Q: How can a small helical binder hold a surface where greasy side chains lie among charges and exposed backbone? It has to cover the former without stranding the latter. The target is a putative flavin-nucleotide-binding protein from bacteria.

Target sequence: MTVGLLTPEVAAEIDSAVLCWMATSDDAGRPSVSPKEMFLVYDAERLLIAEIASPRSMRNVRQNAQVCVSVLDIFLQRGHKMEGTCRIVSPEDADFEELSAPLQEMAGSFEVRHVFELTVTRLTPILAPSYVKHPERTEAYFRENAYQAYGVRPVDGQ

Starting binder, 75 residues: SRREGMSPAQLAIYERYQASPRRPRYLLGEAKVILERYKARHGVSEDEQELLLASIVVALYLLGPEEARRIFLGE

Predicted starting complex, target first:
């Protein structure tokens, strides 16, 4: 069994995302998807997500530990889908301080109430077809195309 | 220094986060200010707060603090 799906390159892509989308379901299979903004790759196996005020995600994970988390860069049209099992790490758990410390640094004045610890067992790229069909295209190409398509421009000099 | 007392593993994570270009250090601090001021003026359920925070973070990231304050606080 391959261990450590979150290679340094993958971790850098995940850490650069502004949001991740955390998919959970209850024990009847009813899905929920919610955005999370405070997350990081802890090591080659684990993504950590801060729980600030996520009662539905908390309830679902308690009933069904199977979770899917995705990240996407809409300008580069690429990202990753991470599947695995999620543990809720509470302040009473011996490893809470270890796992929450880097999230708390990221969170600043937000209180990290729990940690969603995702152990990643499947990693799937999300890629626009152009990455496969036209491997010579650069990140600059994708960004320029997205700027035009979305009708936006980066703020230069800022 | 925040680095004092960290294990080697925690320090590596901290340094990777600090080097990340996606998260200016002030981003989440400003998001907290906007969120709390918004909640002080409006009824926001716990379910709604999660989406609101994500929207504030995106607005700060893409548009900057002045425009985010205009959108959410009506400057």

A: Two binder helices share the job. The first lies along the target's L40, M106 and F110, while the second covers its L19 and P35 and pairs acids with its K36 and R56. All structures and outcomes here are computed predictions, not measurements.

Q: The first step is S20A/L28I/E46P/E50D. Binder S20 grazes the target's D15 and S16, L28 rests on its M38 and M106, and E46 on its P55. E50 bonds to its S34, S54 and K36. How does this variant fare?

A: Far worse, with no reliable pose predicted. Proline may disturb the second helix, but four simultaneous substitutions leave the cause open.

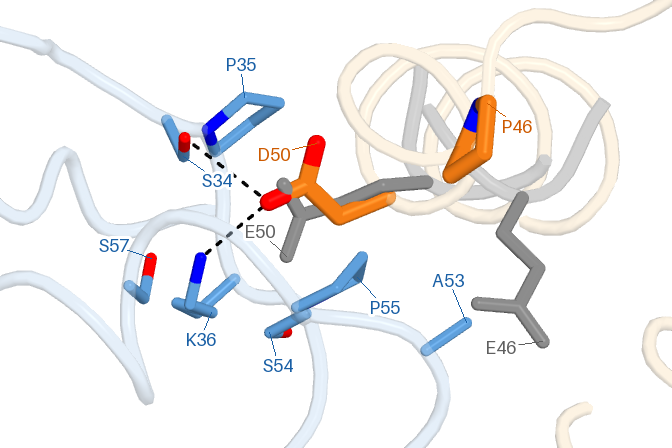
E50D and E46P near target S34, K36, S54 and P55, with old side chains gray, new ones orange and target residues blue. These views use one predicted model apiece and draw its polar contacts as dashes; the text counts only contacts that most of the models share.

Q: Binder R22 touches the target's S16, and L35 its F110. How does R22T/L35M change binding?

A: Predicted binding stays about the same. Neither new residue keeps a steady contact, while binder M6 and Q10 gain packing on the target's E105 and E98. The lost contacts may be minor, or offset.

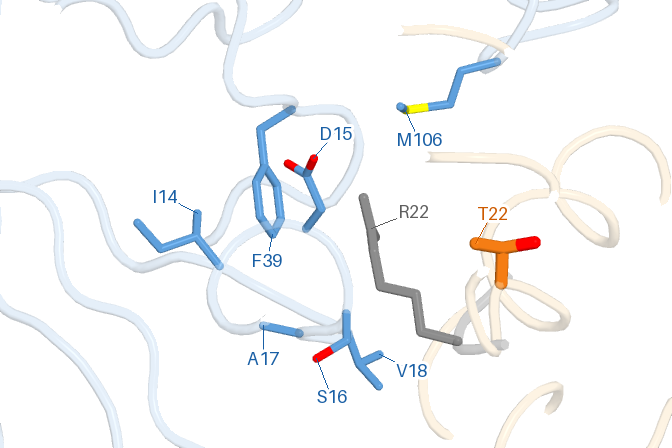
R22T near target D15, S16 and A17.

Q: Binder G29 has no steady partner. Is G29D harmful or helpful?

A: Helpful, by prediction, and it becomes the best design so far. The pose shifts, and the aspartate hydrogen-bonds to the target's S109, including its backbone. A short polar side chain probably anchors this loop where glycine offers nothing.

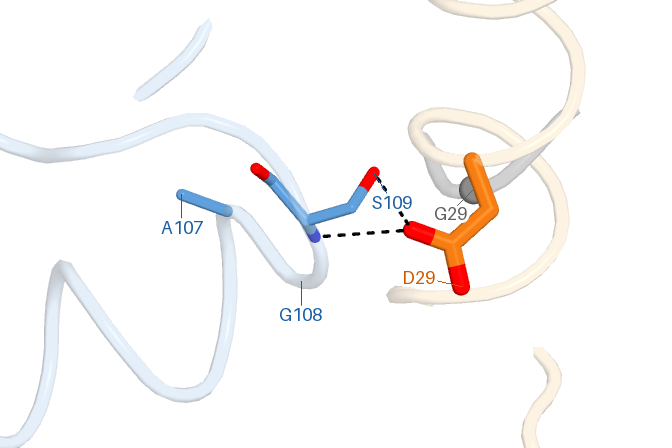
G29D beside target A107, G108 and S109.

Q: Binder E50 now forms a salt bridge with the target's K36 and a hydrogen bond with its S54. Is E50D alone worth synthesizing for tighter binding?

A: No, it is predicted to bind worse. Aspartate keeps both partners and adds the target's S34, so the contacts do not explain the loss. The pose shifts, perhaps to accommodate the shorter reach.

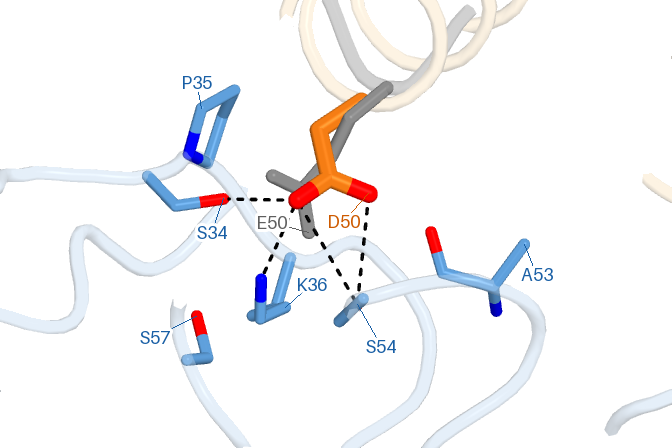
E50D among target S34, K36 and S54.

Q: Binder Q10 has no stable contact, and A54 sits against the target's L19 and P35. How does Q10L/A54V compare with the best design so far?

A: It fares far worse, and the prediction finds no convincing pose. Branched valine may crowd a space that fits alanine, though Q10L could contribute.

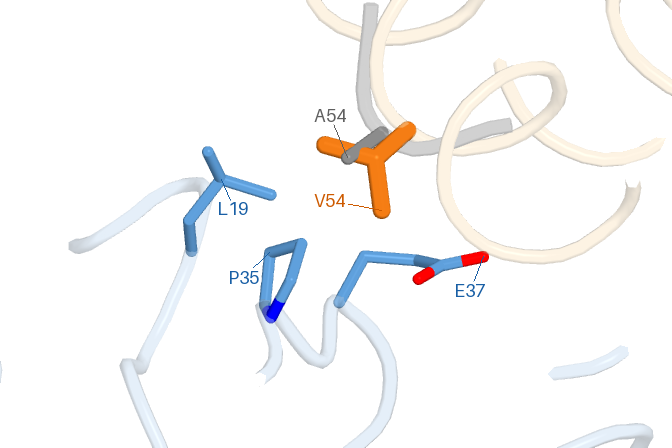
A54V near target L19, P35 and E37.

Q: Binder A12 makes no lasting contact, while L53 lies on the target's E37 and F110. What does A12H/L53Y do to binding?

A: It sharply erodes predicted binding, leaving no dependable pose. Tyrosine may be too bulky for leucine's place, but its effect cannot be separated from the histidine's.

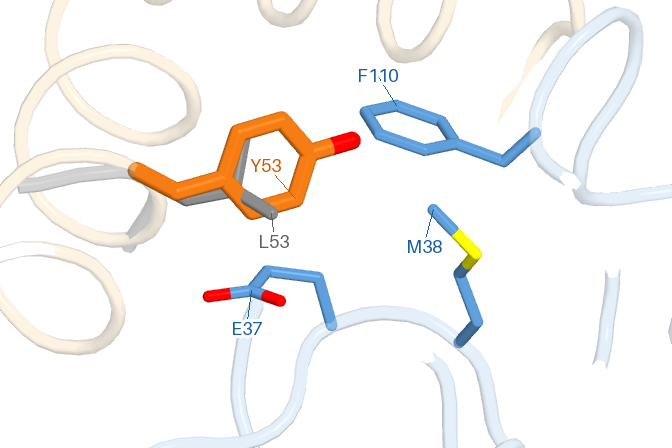
L53Y near target E37, M38 and F110.

Q: Binder L28 leans on the target's M38 and M106. Does L28M help or harm the complex?

A: Neither; the prediction is roughly neutral, so leucine stays. In a shifted pose, methionine keeps the target's M38 and trades M106 for A107 and F110, apparently an even exchange of nonpolar packing.

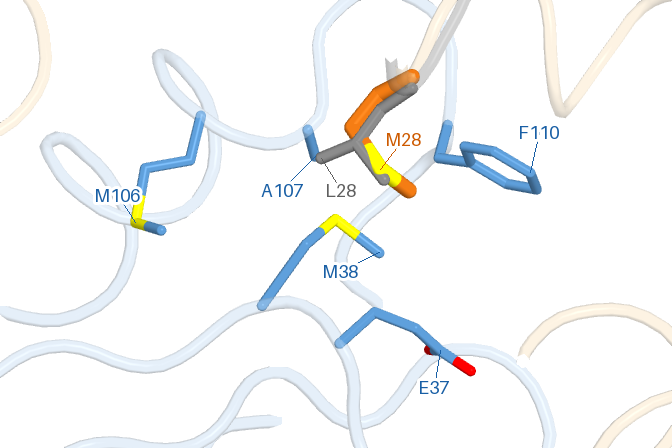
L28M among target M38, M106, A107 and F110.

Q: Take S20K/P24K/L28M/D47E. Binder S20 and P24 lack steady partners, L28 touches the target's M38 and M106, and D47 pairs with its R56. Is this worth making?

A: Yes, likely: predicted binding improves, and all four carry forward. The pose shifts. K20 hydrogen-bonds to the target's backbone at D15, K24 does so at V18 and E37, and both lie against its M106. M28 contacts the target's E37, M38 and F110, and E47 keeps the salt bridge.

Lysine plausibly suits this surface because its carbon chain covers methionine while its amine reaches backbone carbonyls. Still, no single substitution can take the credit.

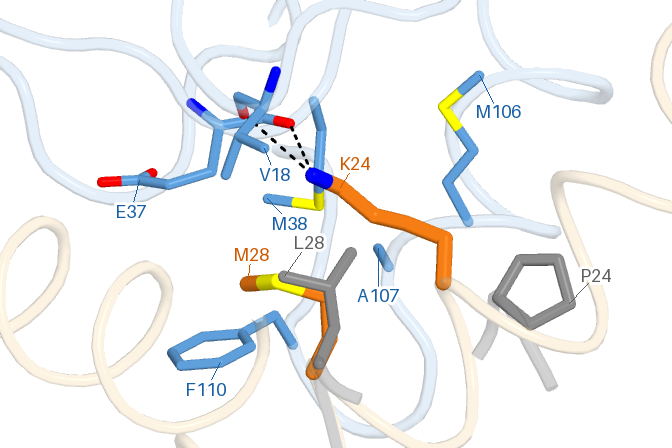
L28M and P24K near target V18, E37, M38, M106 and F110.

Q: Binder R2 only brushes the target's A101, and L53 still covers its E37 and F110. How does R2A/L53W fare?

A: Far worse in the prediction. A2 has no steady contact. Tryptophan keeps leucine's partners and adds a hydrogen bond to the target's E37, but the pose shifts and binder K24 loses its bond to the target's V18. The large ring may displace the binder, although losing the arginine could also matter.

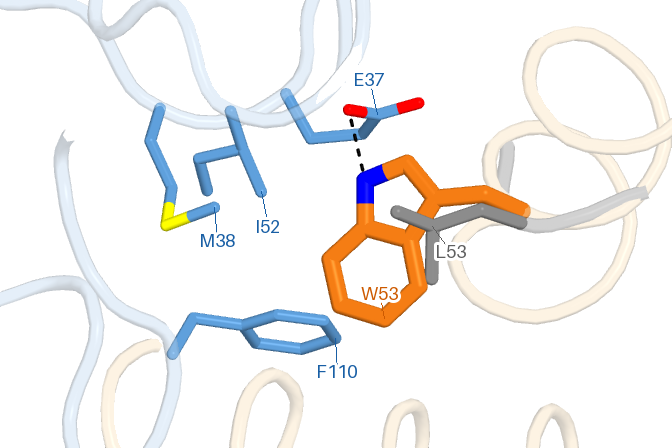
L53W beside target E37, M38 and F110.

Q: Binder Y17 hydrogen-bonds to the target's D15 and V41 backbone and touches its L40 and M106. Binder E47 pairs with the target's R56. How does Y17L/E47H change binding?

A: It weakens predicted binding. Leucine packs against the target's L40, P102 and M106 but cannot make tyrosine's hydrogen bonds, and histidine loses the salt bridge. Either polar loss could be responsible.

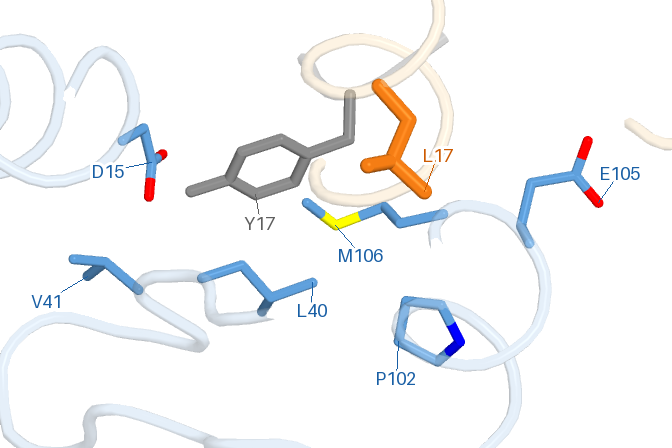
Y17L near target D15, L40, V41 and M106.

Q: Binder D29 holds the target's S109 through hydrogen bonds. Is D29N harmful or helpful?

A: Roughly neutral, as modelled, so aspartate remains. Asparagine makes the same bonds, suggesting that hydrogen bonding matters here more than charge.

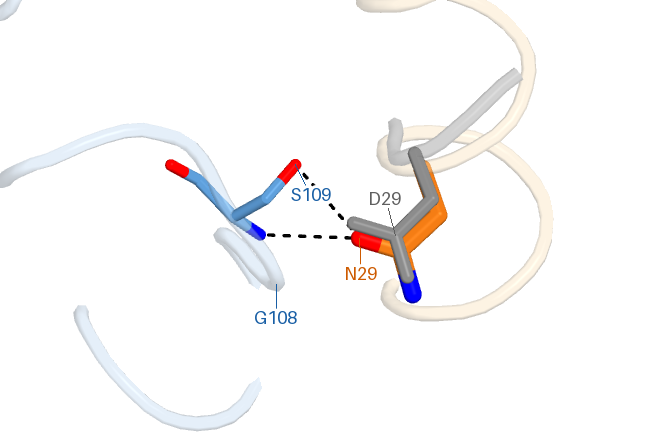
D29N beside target G108 and S109.

Q: Back at binder Y17, with its contacts to the target's D15, L40, V41 and M106, is Y17R worth synthesizing?

A: Probably not; predicted binding looks unchanged, and tyrosine stays. Arginine packs along the target's L40 and Y42 and bonds to the Y42 backbone. A long side chain with a polar tip seems able to replace the ring.

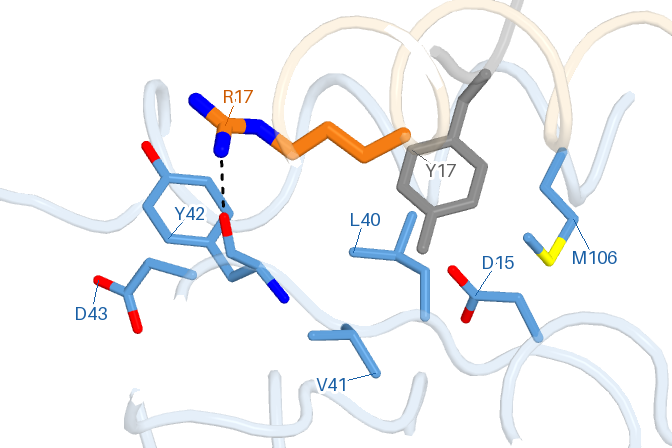
Y17R near target D15, L40, V41 and Y42.

Q: Binder K24 bonds to the target's backbone at V18 and E37 and rests on its M106. How does K24R compare with the best design so far?

A: About equally in the prediction, so lysine is kept. Arginine preserves all these contacts, probably because it also offers a hydrogen-bond donor on a long stalk.

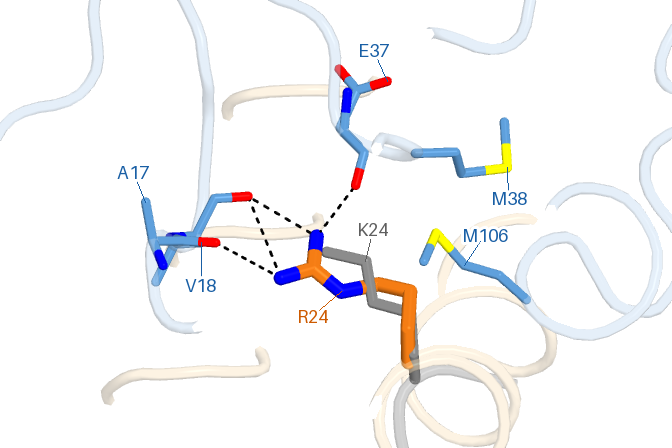
K24R among target V18, E37 and M106.

Q: Consider Y17R/M28L/E50D/A54I. Binder Y17 and E50 have the partners already described, and M28 touches the target's E37, M38 and F110. A54 sits on the target's L19 and P35, its backbone bonded to E37. What happens to binding?

A: Predicted binding falls steeply, and no trustworthy pose emerges. E50D is already unfavorable alone, and isoleucine may overfill position 54, as suspected for valine.

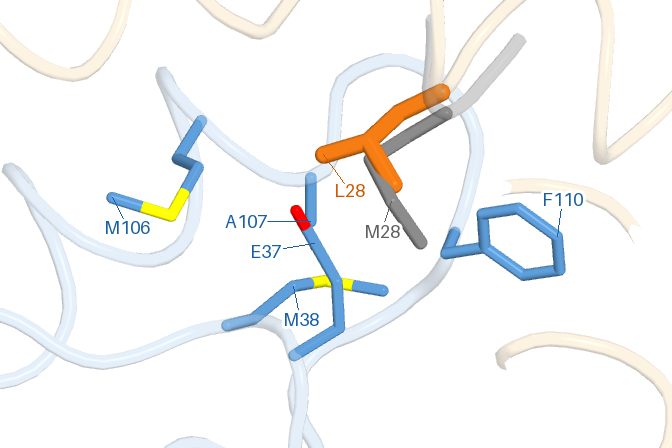
M28L near target E37, M38, M106 and F110.

Q: With binder M28 on that same patch and E50 bonded to the target's K36 and S54, is just M28L/E50D helpful or harmful?

A: Harmful by prediction, though less severely. The pose shifts, leucine packs on the target's M38, M106 and F110, and aspartate bonds only to its S34, losing the salt bridge. E50D is the likelier cause, given its effect alone. Since Y17R alone is neutral, the milder loss also points toward A54I in the previous step.

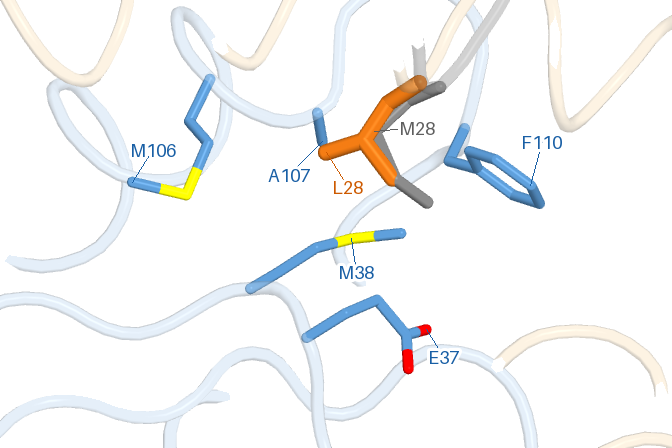
M28L beside target M38, M106, A107 and F110.

Q: Binder P21 touches the target's E105, and Y61 its V18. Is P21I/Y61H worth synthesizing?

A: Yes, likely; it is predicted to bind better, and both are kept. Isoleucine extends the packing to the target's M106. Histidine retains V18 and bonds through its backbone to the target's Q158, while binder I13 and Y14 settle onto the target's P102. Replacing proline may regularize the helix and cover more nonpolar surface, but neither substitution is tested alone.

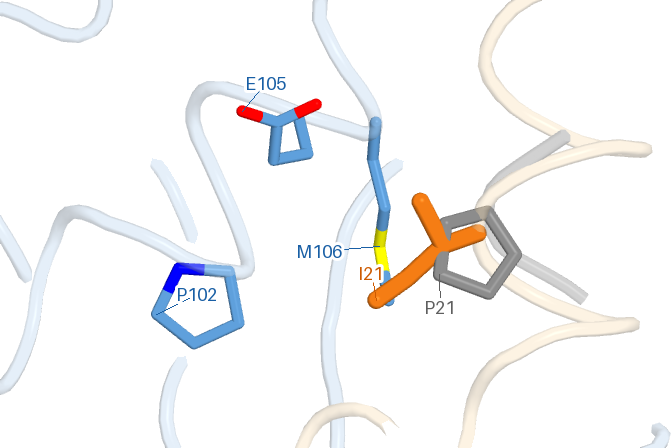
P21I near target P102, E105 and M106.

Q: Which design is best overall?

A: That one, carrying S20K/P21I/P24K/L28M/G29D/D47E/Y61H. Its predicted binding is far better than the starting binder's, with a confidently modelled interface.

Final sequence: SRREGMSPAQLAIYERYQAKIRRKRYLMDEAKVILERYKARHGVSEEEQELLLASIVVALHLLGPEEARRIFLGE

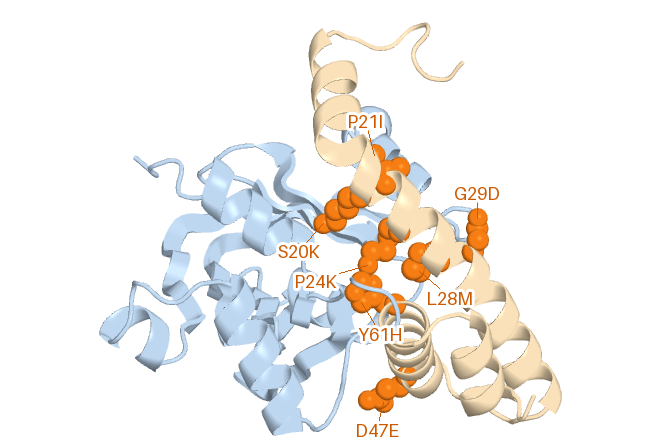
The final complex, target pale blue and binder pale orange, with side chains that differ from the start as orange spheres.

Q: What does this target want from a binder?

A: On the first helix, the predictions favor long side chains with polar tips at 17, 20 and 24, which cover the target's L40 and M106 while bonding to exposed backbone. They favor nonpolar residues at 21 and 28 against the target's M106, M38 and F110, and aspartate or asparagine at 29 for its S109.

On the second helix, they favor glutamate at 50 for the target's K36 and S54, an acid at 47 for its R56, and compact leucine and alanine at 53 and 54. Avoid shortening E50. Aromatics at 53 and branched residues at 54 also look risky, though that evidence comes only from combined substitutions.